# Fitting an antibody to ribosomal protein bL28

Let us begin with a valine. It sat in a helix of our target, the bacterial large ribosomal subunit protein bL28, where three loops of an antibody Fv converged on it.

Here is the target: MSKCEITGKGPVVKNLVSHSNIKTKTTAQPNVQKKRIFSRSLNAMVRLNIATSALRDMEHVGGFDAYILGTNDATLSKRAMAVKMRIKKKISSKK

And here is the starting antibody: VH: QVQLVQSGAEVKKPGSSVKVSCKASGGSFDNDVIHWVRQAPGQGLEYLGYILMEYGYPNYNEKFKGRVTITADKSTSTAYMELSSLRSEDTAVYYCARSIFFDPSQAFDYWGQGTMVTVSS VL: DVVMTQSPLSLPVTLGQPASISCRSSQSLVDYDGDNYLYWFQQRPGQSPRRLIYKASNRDSGVPDRFSGSGSGTDFTLKISRVEAEDVGVYYCMQQFKIPPTFGQGTKLEIK

Modelled complex:
């Protein structure tokens, strides 16, 4: 069972109300995959468990660095936070 | 109330560079994105790139990669766009526009007044 | 890049009559939440673009209620219920579903 290291999304349990008003328990599984993702600032691949929706959101903003920089720190895993801090340091030192 | 104020008009020779500024005021800038868009005379709108103001992190339209440089000075809330190796077809009005990152309701909601750049020999 | 196609490109309208502008995208602009990343802008002569509509159908504050946006997926429409003289200008659709953001060619609205 894996959880998106950027958004914090993972397996959820949903209660569905049927036509007879009987609750039906289901598990909604986010599509989380192990991915090697290129960081332009680090000039390196990083390994993270990433939801498919997060990969799509990366496309909206044009890459991993922009995406993780704009993401709230509170949703990041320890590993994702460490990657974000490495990127911030690289950007800072170029200035 | 967000306001974007751009630098004044410029006349440039082919082969030179131009740097346009865009000063943002009147809002929160933690998640601010400044986009750059240009419009040649009588033509439509063309996207150049953006910058995340907080970190000074730019993203460029591939069409302009290598010629456009977008920077930010967070202390003055000012973004800059520099276009190098100017040609006559770069003659255009250059606009900045604001978005809030990850907020589609606040995308391109404020625009600067535009900066005319004329490239002629 | 996502191609945005507007029609018509030129739109002469009699004052007080309705106007309709079509925008079609080369791919769907709907995200997983059901939002359409489609925007409409008005550019009056000599002015900067001004956002009218965000997320296909939401009118900005200060935009007259004679303007409305509709559509989903790949087909979108901007309507002006009664054209006024101040509506003269060029109208652009834009997508922000995929980088880079891309614009339609523009529709020039003129009073006949």
């Amino acid at each position: 069972m894996s959880k998106c290291e950027i958004t914090g999304k993972g397996p959820v349990v949903k209660n569905l109300v049927s036509h007879s008003n009987i609750k039906t328990k289901t598990t909604a599984q986010p599509n989380v995959q192990k991915k090697r993702i290129f960081s332009r600032s680090l000039n390196a691949m990083v390994r993270l468990n990433i939801a498919t929706s997060a990969l799509r959101d990366m496309e909206h903003v044009g890459g991993f660095d922009a995406y993780i920089l704009g993401t709230n720190d509170a949703t990041l895993s320890k590993r994702a936070m460490a990657v974000k801090m490495r990127i911030k340091k690289k950007i800072s030192s170029k200035k | 109330q967000v306001q974007l104020v751009q630098s004044g008009a410029e006349v440039k020779k082919p082969g030179s560079s131009v740097k346009v500024s865009c000063k943002a005021s009147g809002g929160s800038f933690d998640n601010d994105v400044i986009h750059w868009v240009r419009q040649a005379p009588g033509q439509g709108l063309e996207y150049l790139g953006y910058i995340l103001m907080e970190y000074g992190y730019p993203n460029y339209n591939e069409k302009f990669k290598g010629r456009v440089t977008i920077t930010a000075d967070k202390s003055t809330s000012t973004a800059y766009m520099e276009l190098s190796s100017l040609r006559s077809e770069d003659t255009a009005v250059y606009y900045c526009a604001r978005s809030i990152f990850f907020d589609p309701s606040q995308a391109f909601d404020y625009w600067g007044q535009g900066t005319m750049v004329t490239v002629s020999s | 890049d996502v191609v945005m196609t507007q029609s018509p490109l030129s739109l002469p309208v009699t004052l007080g009559q309705p106007a309709s502008i079509s925008c079609r995208s080369s791919q769907s602009l709907v995200d997983y939440d059901g939002d359409n990343y489609l925007y409409w802008f008005q550019q009056r002569p000599g002015q900067s673009p001004r956002r009218l509509i965000y997320k296909a159908s939401n009118r900005d504050s200060g935009v007259p209620d004679r303007f409305s946006g509709s559509g989903s997926g790949t087909d979108f429409t901007l309507k002006i219920s009664r054209v006024e003289a101040e509506d003269v200008g060029v109208y652009y659709c834009m997508q922000q579903f995929k980088i880079p953001p891309t614009f339609g060619q523009g529709t020039k609205l003129e009073i006949k």

Every structure and every verdict on binding you will meet came from computation, with nothing measured at the bench. A script chose each change and applied it to the working design, the best one up to that point, against which the variant was then judged. I will mark antibody residues VH or VL, numbered sequentially along each chain, and you can take unmarked residues to be the target's.

## VH p.Tyr55Trp

We start with VH p.Tyr55Trp, which left the predicted hold on the target neither tighter nor looser. In CDR-H2, the tyrosine rested against target Leu69 and Lys88. Tryptophan kept both contacts and added a hydrogen bond to the Leu69 backbone, while VH Phe102 picked up Val61. Those additions brought no clear benefit, so tyrosine stayed.

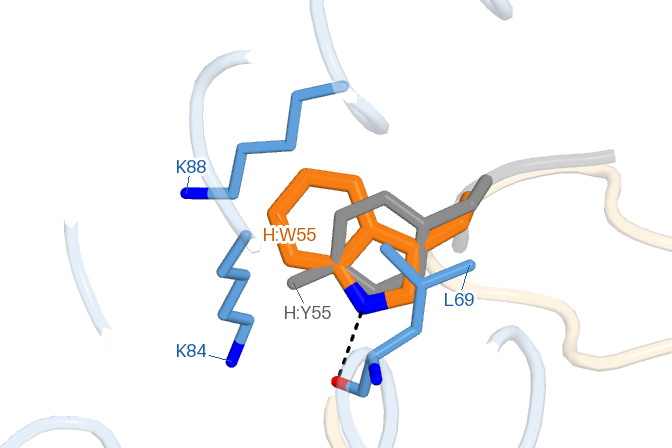
VH p.Tyr55Trp is shown with the old side chain in gray, the new in orange, and target Leu69, Lys84 and Lys88 in blue. Throughout, dashed lines are the polar contacts of just the one model drawn; the text counts only contacts that most of the models share.

## VH p.Phe102Trp

In silico, the affinity of the VH p.Phe102Trp variant declined relative to the working design. This CDR-H3 phenylalanine lay against target Tyr67 and Gly70. Tryptophan kept Tyr67, reached Asp57 and met Gly70 through a backbone hydrogen bond instead. Perhaps the larger ring fitted less comfortably, and the change was dropped.

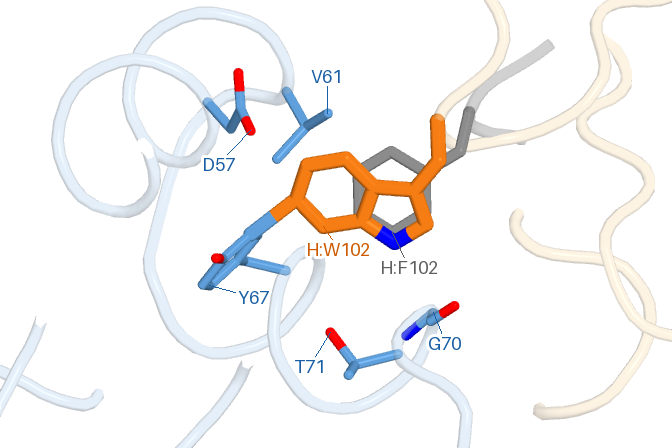
VH p.Phe102Trp appears among target Asp57, Val61, Tyr67, Gly70 and Thr71.

## VL p.Tyr32Gln

Variant VL p.Tyr32Gln, assessed against the target, showed essentially no change in predicted affinity. The tyrosine, in CDR-L1, leaned on target Ser53 and hydrogen-bonded to Asp57, whereas glutamine only grazed those two and Arg56. That suggested the ring's contacts were worth little, though with nothing gained, tyrosine remained.

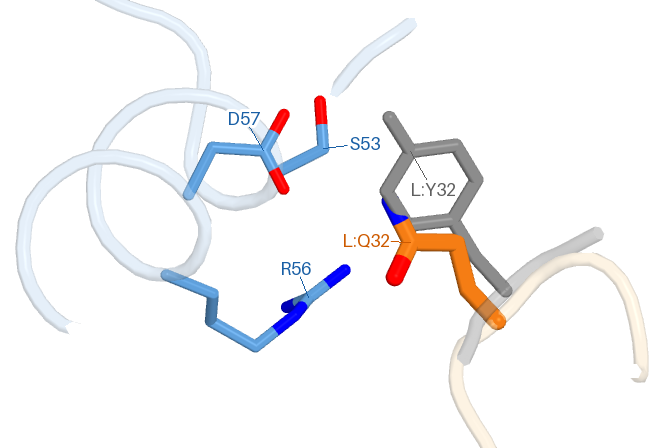
VL p.Tyr32Gln is drawn beside target Ser53, Arg56 and Asp57.

## VH p.Tyr57Ser

Predicted affinity after VH p.Tyr57Ser was sharply reduced. Consider what this CDR-H2 tyrosine had been doing: it hydrogen-bonded to target Asp65 and lay across Asp65, Ala66, Leu69 and Ile91. Serine was probably too small to cover that largely hydrophobic patch, but the variant could not be placed reliably, so I cannot describe its contacts. It was set aside.

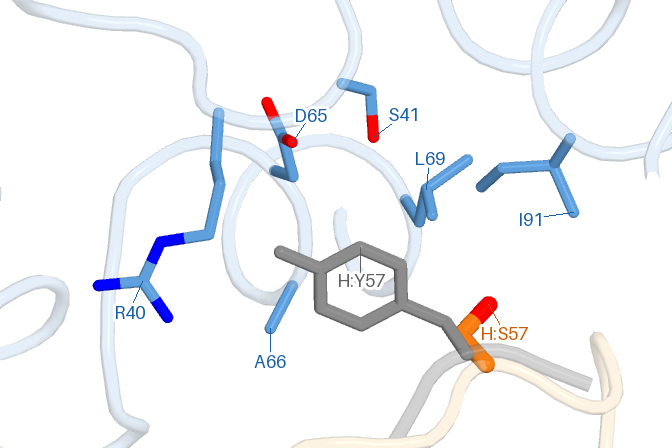
VH p.Tyr57Ser is shown with target Arg40, Ser41, Asp65, Ala66, Leu69 and Ile91.

## VH p.Asp32Leu

With VH p.Asp32Leu, the modelled hold on the target became tighter. Neither residue at this CDR-H1 position made a lasting contact with the target, so direct contacts did not explain the gain. Elsewhere, VH Asn31 settled against Gly70 as VH Phe101 left it, VH Tyr55 hydrogen-bonded to the Leu69 backbone, and VH Phe102 reached Val61. Replacing a charge with a hydrophobic side chain may have helped the surrounding loops settle. This variant became the working design.

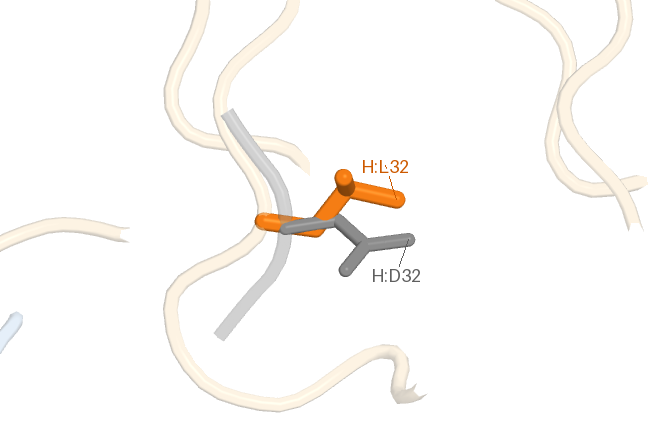
VH p.Asp32Leu is shown with no target residue near enough to draw.

## VL p.Tyr37Thr

The computed affinity of the VL p.Tyr37Thr variant fell below that of the new working design. This CDR-L1 tyrosine had rested on target His60, and threonine, presumably too short to reach, found no steady partner. VH Phe101 regained Gly70, which evidently did not compensate. Tyrosine was kept.

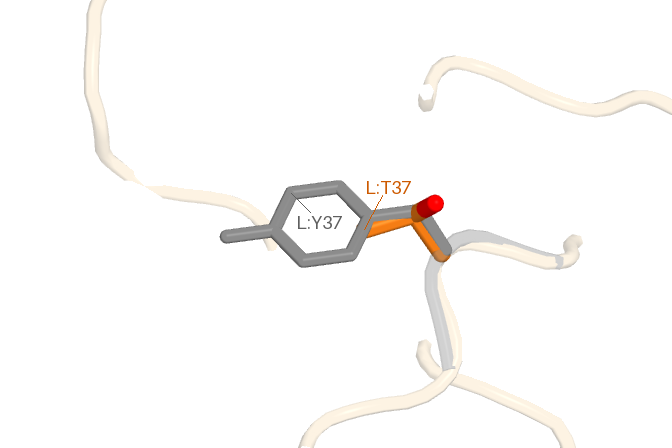
VL p.Tyr37Thr is shown with the old binder laid onto the new pose and no target residue close enough to draw.

## VH p.Phe101Met

Variant VH p.Phe101Met, modelled against the target, gave a gain in affinity. Both side chains touched the same target residues from CDR-H3, Val61 and Ala66, while VH Tyr57 recovered a hydrogen bond to Asp65. My inference is that flexible methionine accommodated those small hydrophobic residues better than a rigid ring did. The change joined VH Leu32 in the working design.

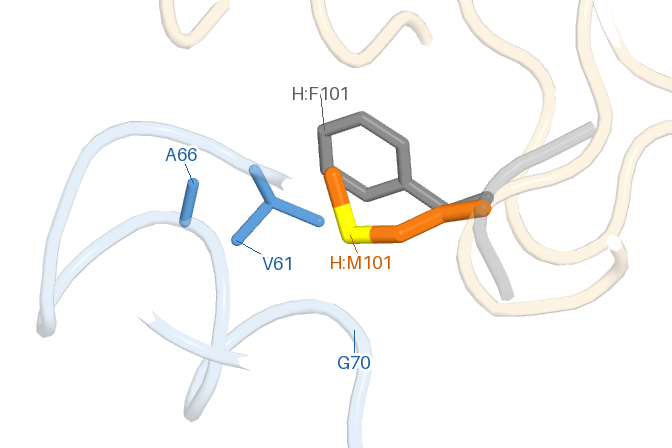
VH p.Phe101Met appears with target Val61, Ala66 and Gly70.

## VH p.Tyr57Met

After VH p.Tyr57Met, expected affinity was greatly reduced. By now the tyrosine hydrogen-bonded to both target Arg40 and Asp65. Methionine preserved the packing against Asp65, Ala66, Leu69 and Ile91, but lost both bonds and the packing against Arg40, which also ended up near the like charge of VH Lys65. Put this beside the serine result, and neither a small hydroxyl group nor hydrophobic bulk alone seemed sufficient. Tyrosine, with its hydroxyl at the tip of a ring, stayed.

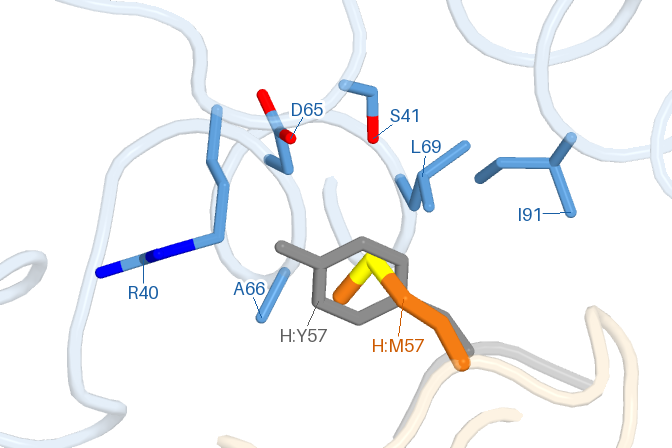
VH p.Tyr57Met is drawn among target Arg40, Ser41, Asp65, Ala66, Leu69 and Ile91.

## VL p.Asp31Gly

The change VL p.Asp31Gly loosened the predicted hold on the target. The CDR-L1 aspartate had formed a salt bridge with target Arg56, and glycine made no stable contact. Losing that charge pair was the simplest explanation, although glycine may also have made the loop floppier. Aspartate was retained.

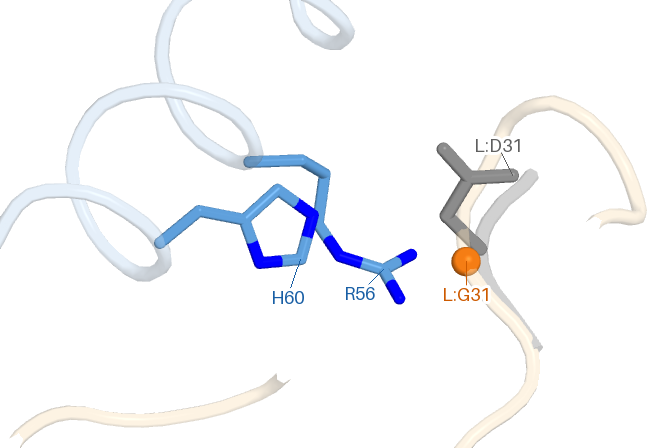
VL p.Asp31Gly is shown beside target Arg56 and His60.

## VL p.Ile99Tyr

In silico, the VL p.Ile99Tyr variant's affinity improved over the working design. Like isoleucine, tyrosine at this CDR-L3 position nestled against target Val61 and Gly62. Its backbone also formed a hydrogen bond with the backbone of Glu59, and VH Asn59 gained one to the backbone of Val61. Notice that neither bond used the new hydroxyl, so the ring may have helped by seating the loop differently. This change was carried forward too.

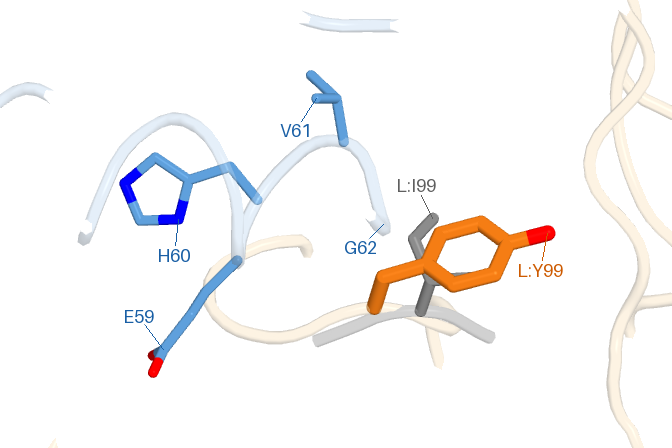
VL p.Ile99Tyr appears alongside target Glu59, His60, Val61 and Gly62.

## VH p.Pro58Ala

Variant VH p.Pro58Ala brought no appreciable change in computed affinity. Proline, in CDR-H2, only brushed target Arg40, while alanine engaged it through a backbone hydrogen bond. Any benefit may have been offset by losing proline's rigidity, and the working design stood.

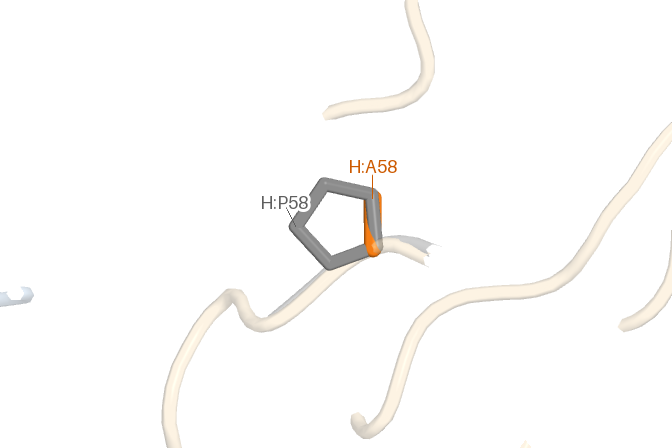
VH p.Pro58Ala is shown without target residues, none being close enough to draw.

## VL p.Tyr32Ser

Predicted affinity after VL p.Tyr32Ser was about unchanged. In this working design, the tyrosine hydrogen-bonded to target Ser53 and lay against Ser53 and Arg56. Serine traded all that for a hydrogen bond to Arg56. Again the ring looked dispensable, but the change was not adopted.

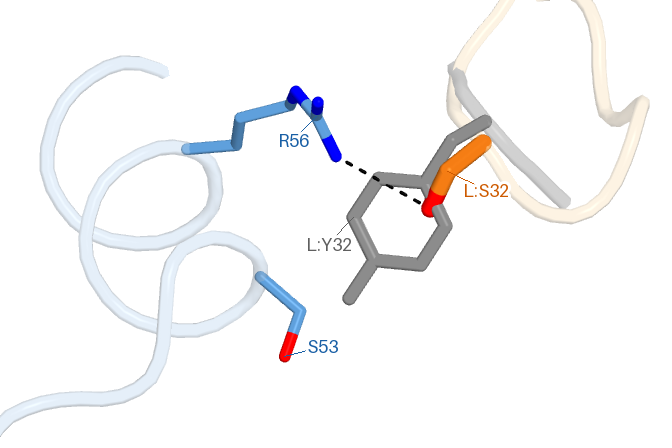
VL p.Tyr32Ser is drawn with target Ser53 and Arg56.

## VH p.Pro58Asp

With VH p.Pro58Asp, the modelled hold was neither tighter nor looser. Where proline had skimmed target Arg40, aspartate made both a backbone hydrogen bond and a salt bridge, but VH Tyr50 lost its packing against Val61. The effects may have cancelled, or the charge pair may have gained little over contact with water. Proline stayed.

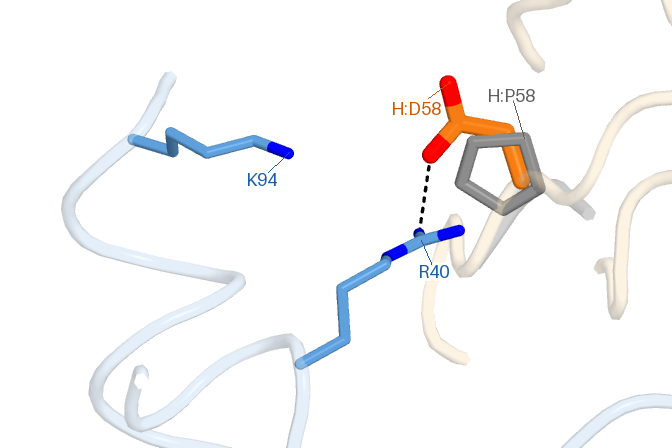
VH p.Pro58Asp appears with target Arg40 and Lys94.

## VL p.Tyr32Asp

The computed affinity of the VL p.Tyr32Asp variant was on par with the working design. Aspartate replaced the tyrosine's contacts at target Ser53 and Arg56 with a salt bridge to Arg56. Like glutamine and serine, it was tolerated without advantage, and it was not kept.

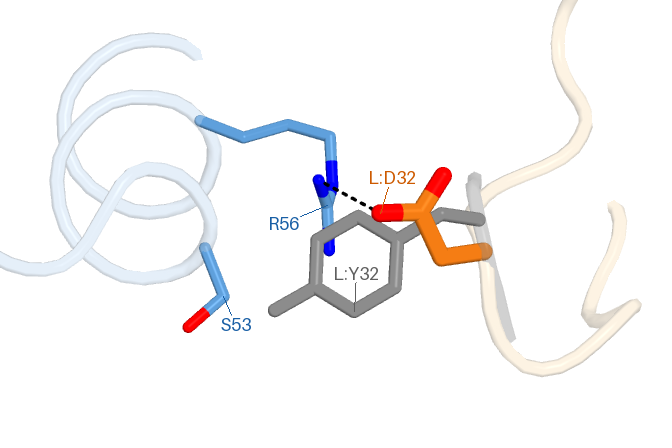
VL p.Tyr32Asp is shown next to target Ser53 and Arg56.

## VH p.Phe102Leu

Variant VH p.Phe102Leu, assessed against the target, showed no real change in predicted affinity. Leucine held on to target Tyr67 and Gly70 but let go of Val61. VH Tyr50 also lost its packing against Val61, and VH Met101 lost Ala66. The contacts did not explain why this cost so little, though the position seemed to accept a smaller hydrophobic residue more readily than tryptophan. Phenylalanine remained.

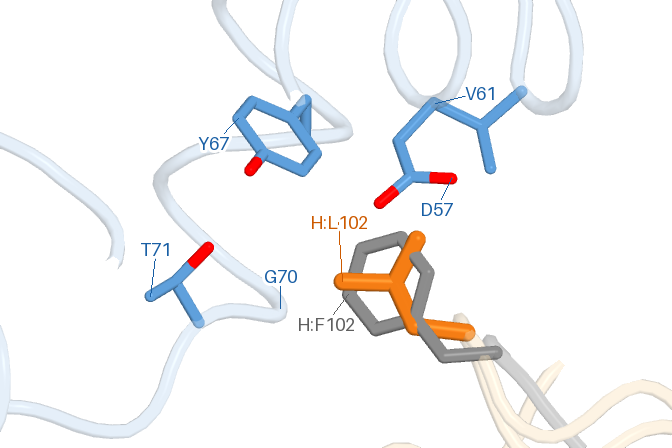
VH p.Phe102Leu is drawn among target Asp57, Val61, Tyr67, Gly70 and Thr71.

## VH p.Asp32Leu/p.Phe101Met with VL p.Ile99Tyr

The best design overall combined VH p.Asp32Leu/p.Phe101Met with VL p.Ile99Tyr. Its predicted binding was far better than that of the start, and its interface was modelled with confidence.

Here is its sequence: VH: QVQLVQSGAEVKKPGSSVKVSCKASGGSFDNLVIHWVRQAPGQGLEYLGYILMEYGYPNYNEKFKGRVTITADKSTSTAYMELSSLRSEDTAVYYCARSIMFDPSQAFDYWGQGTMVTVSS VL: DVVMTQSPLSLPVTLGQPASISCRSSQSLVDYDGDNYLYWFQQRPGQSPRRLIYKASNRDSGVPDRFSGSGSGTDFTLKISRVEAEDVGVYYCMQQFKYPPTFGQGTKLEIK

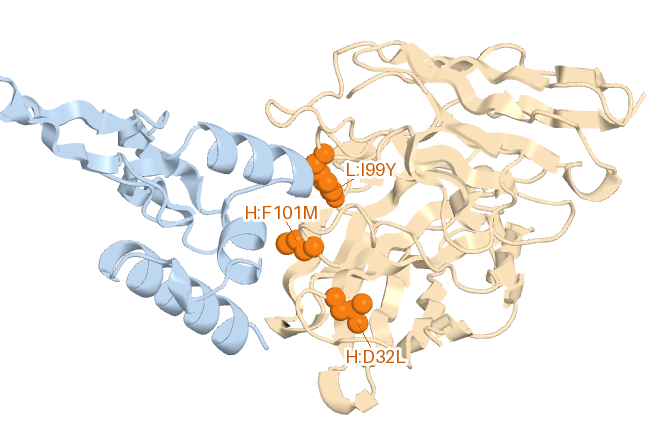
The whole final complex shows the target in pale blue, the binder in pale orange, and the side chains that differ from the start as orange spheres.

So what did this target want? Above all, the predictions favored VH Tyr57, with a ring over the patch around target Ala66, Leu69 and Ile91 and a hydroxyl available to Arg40 or Asp65. They also favored aromatic VL Tyr37 against target His60 and acidic VL Asp31 opposite Arg56.

Around Val61, our opening valine, they preferred flexible VH Met101, aromatic VL Tyr99, and phenylalanine or leucine at VH position 102. Away from direct contact, leucine outperformed aspartate at VH position 32. VL position 32 and VH positions 55 and 58 tolerated everything tried there, yet new hydrogen bonds or salt bridges at those sites bought no clear predicted gain.

If you follow these predictions, avoid serine or methionine at VH position 57, tryptophan at VH position 102, and side chains at VL positions 31 and 37 too short to reach their partners on the target.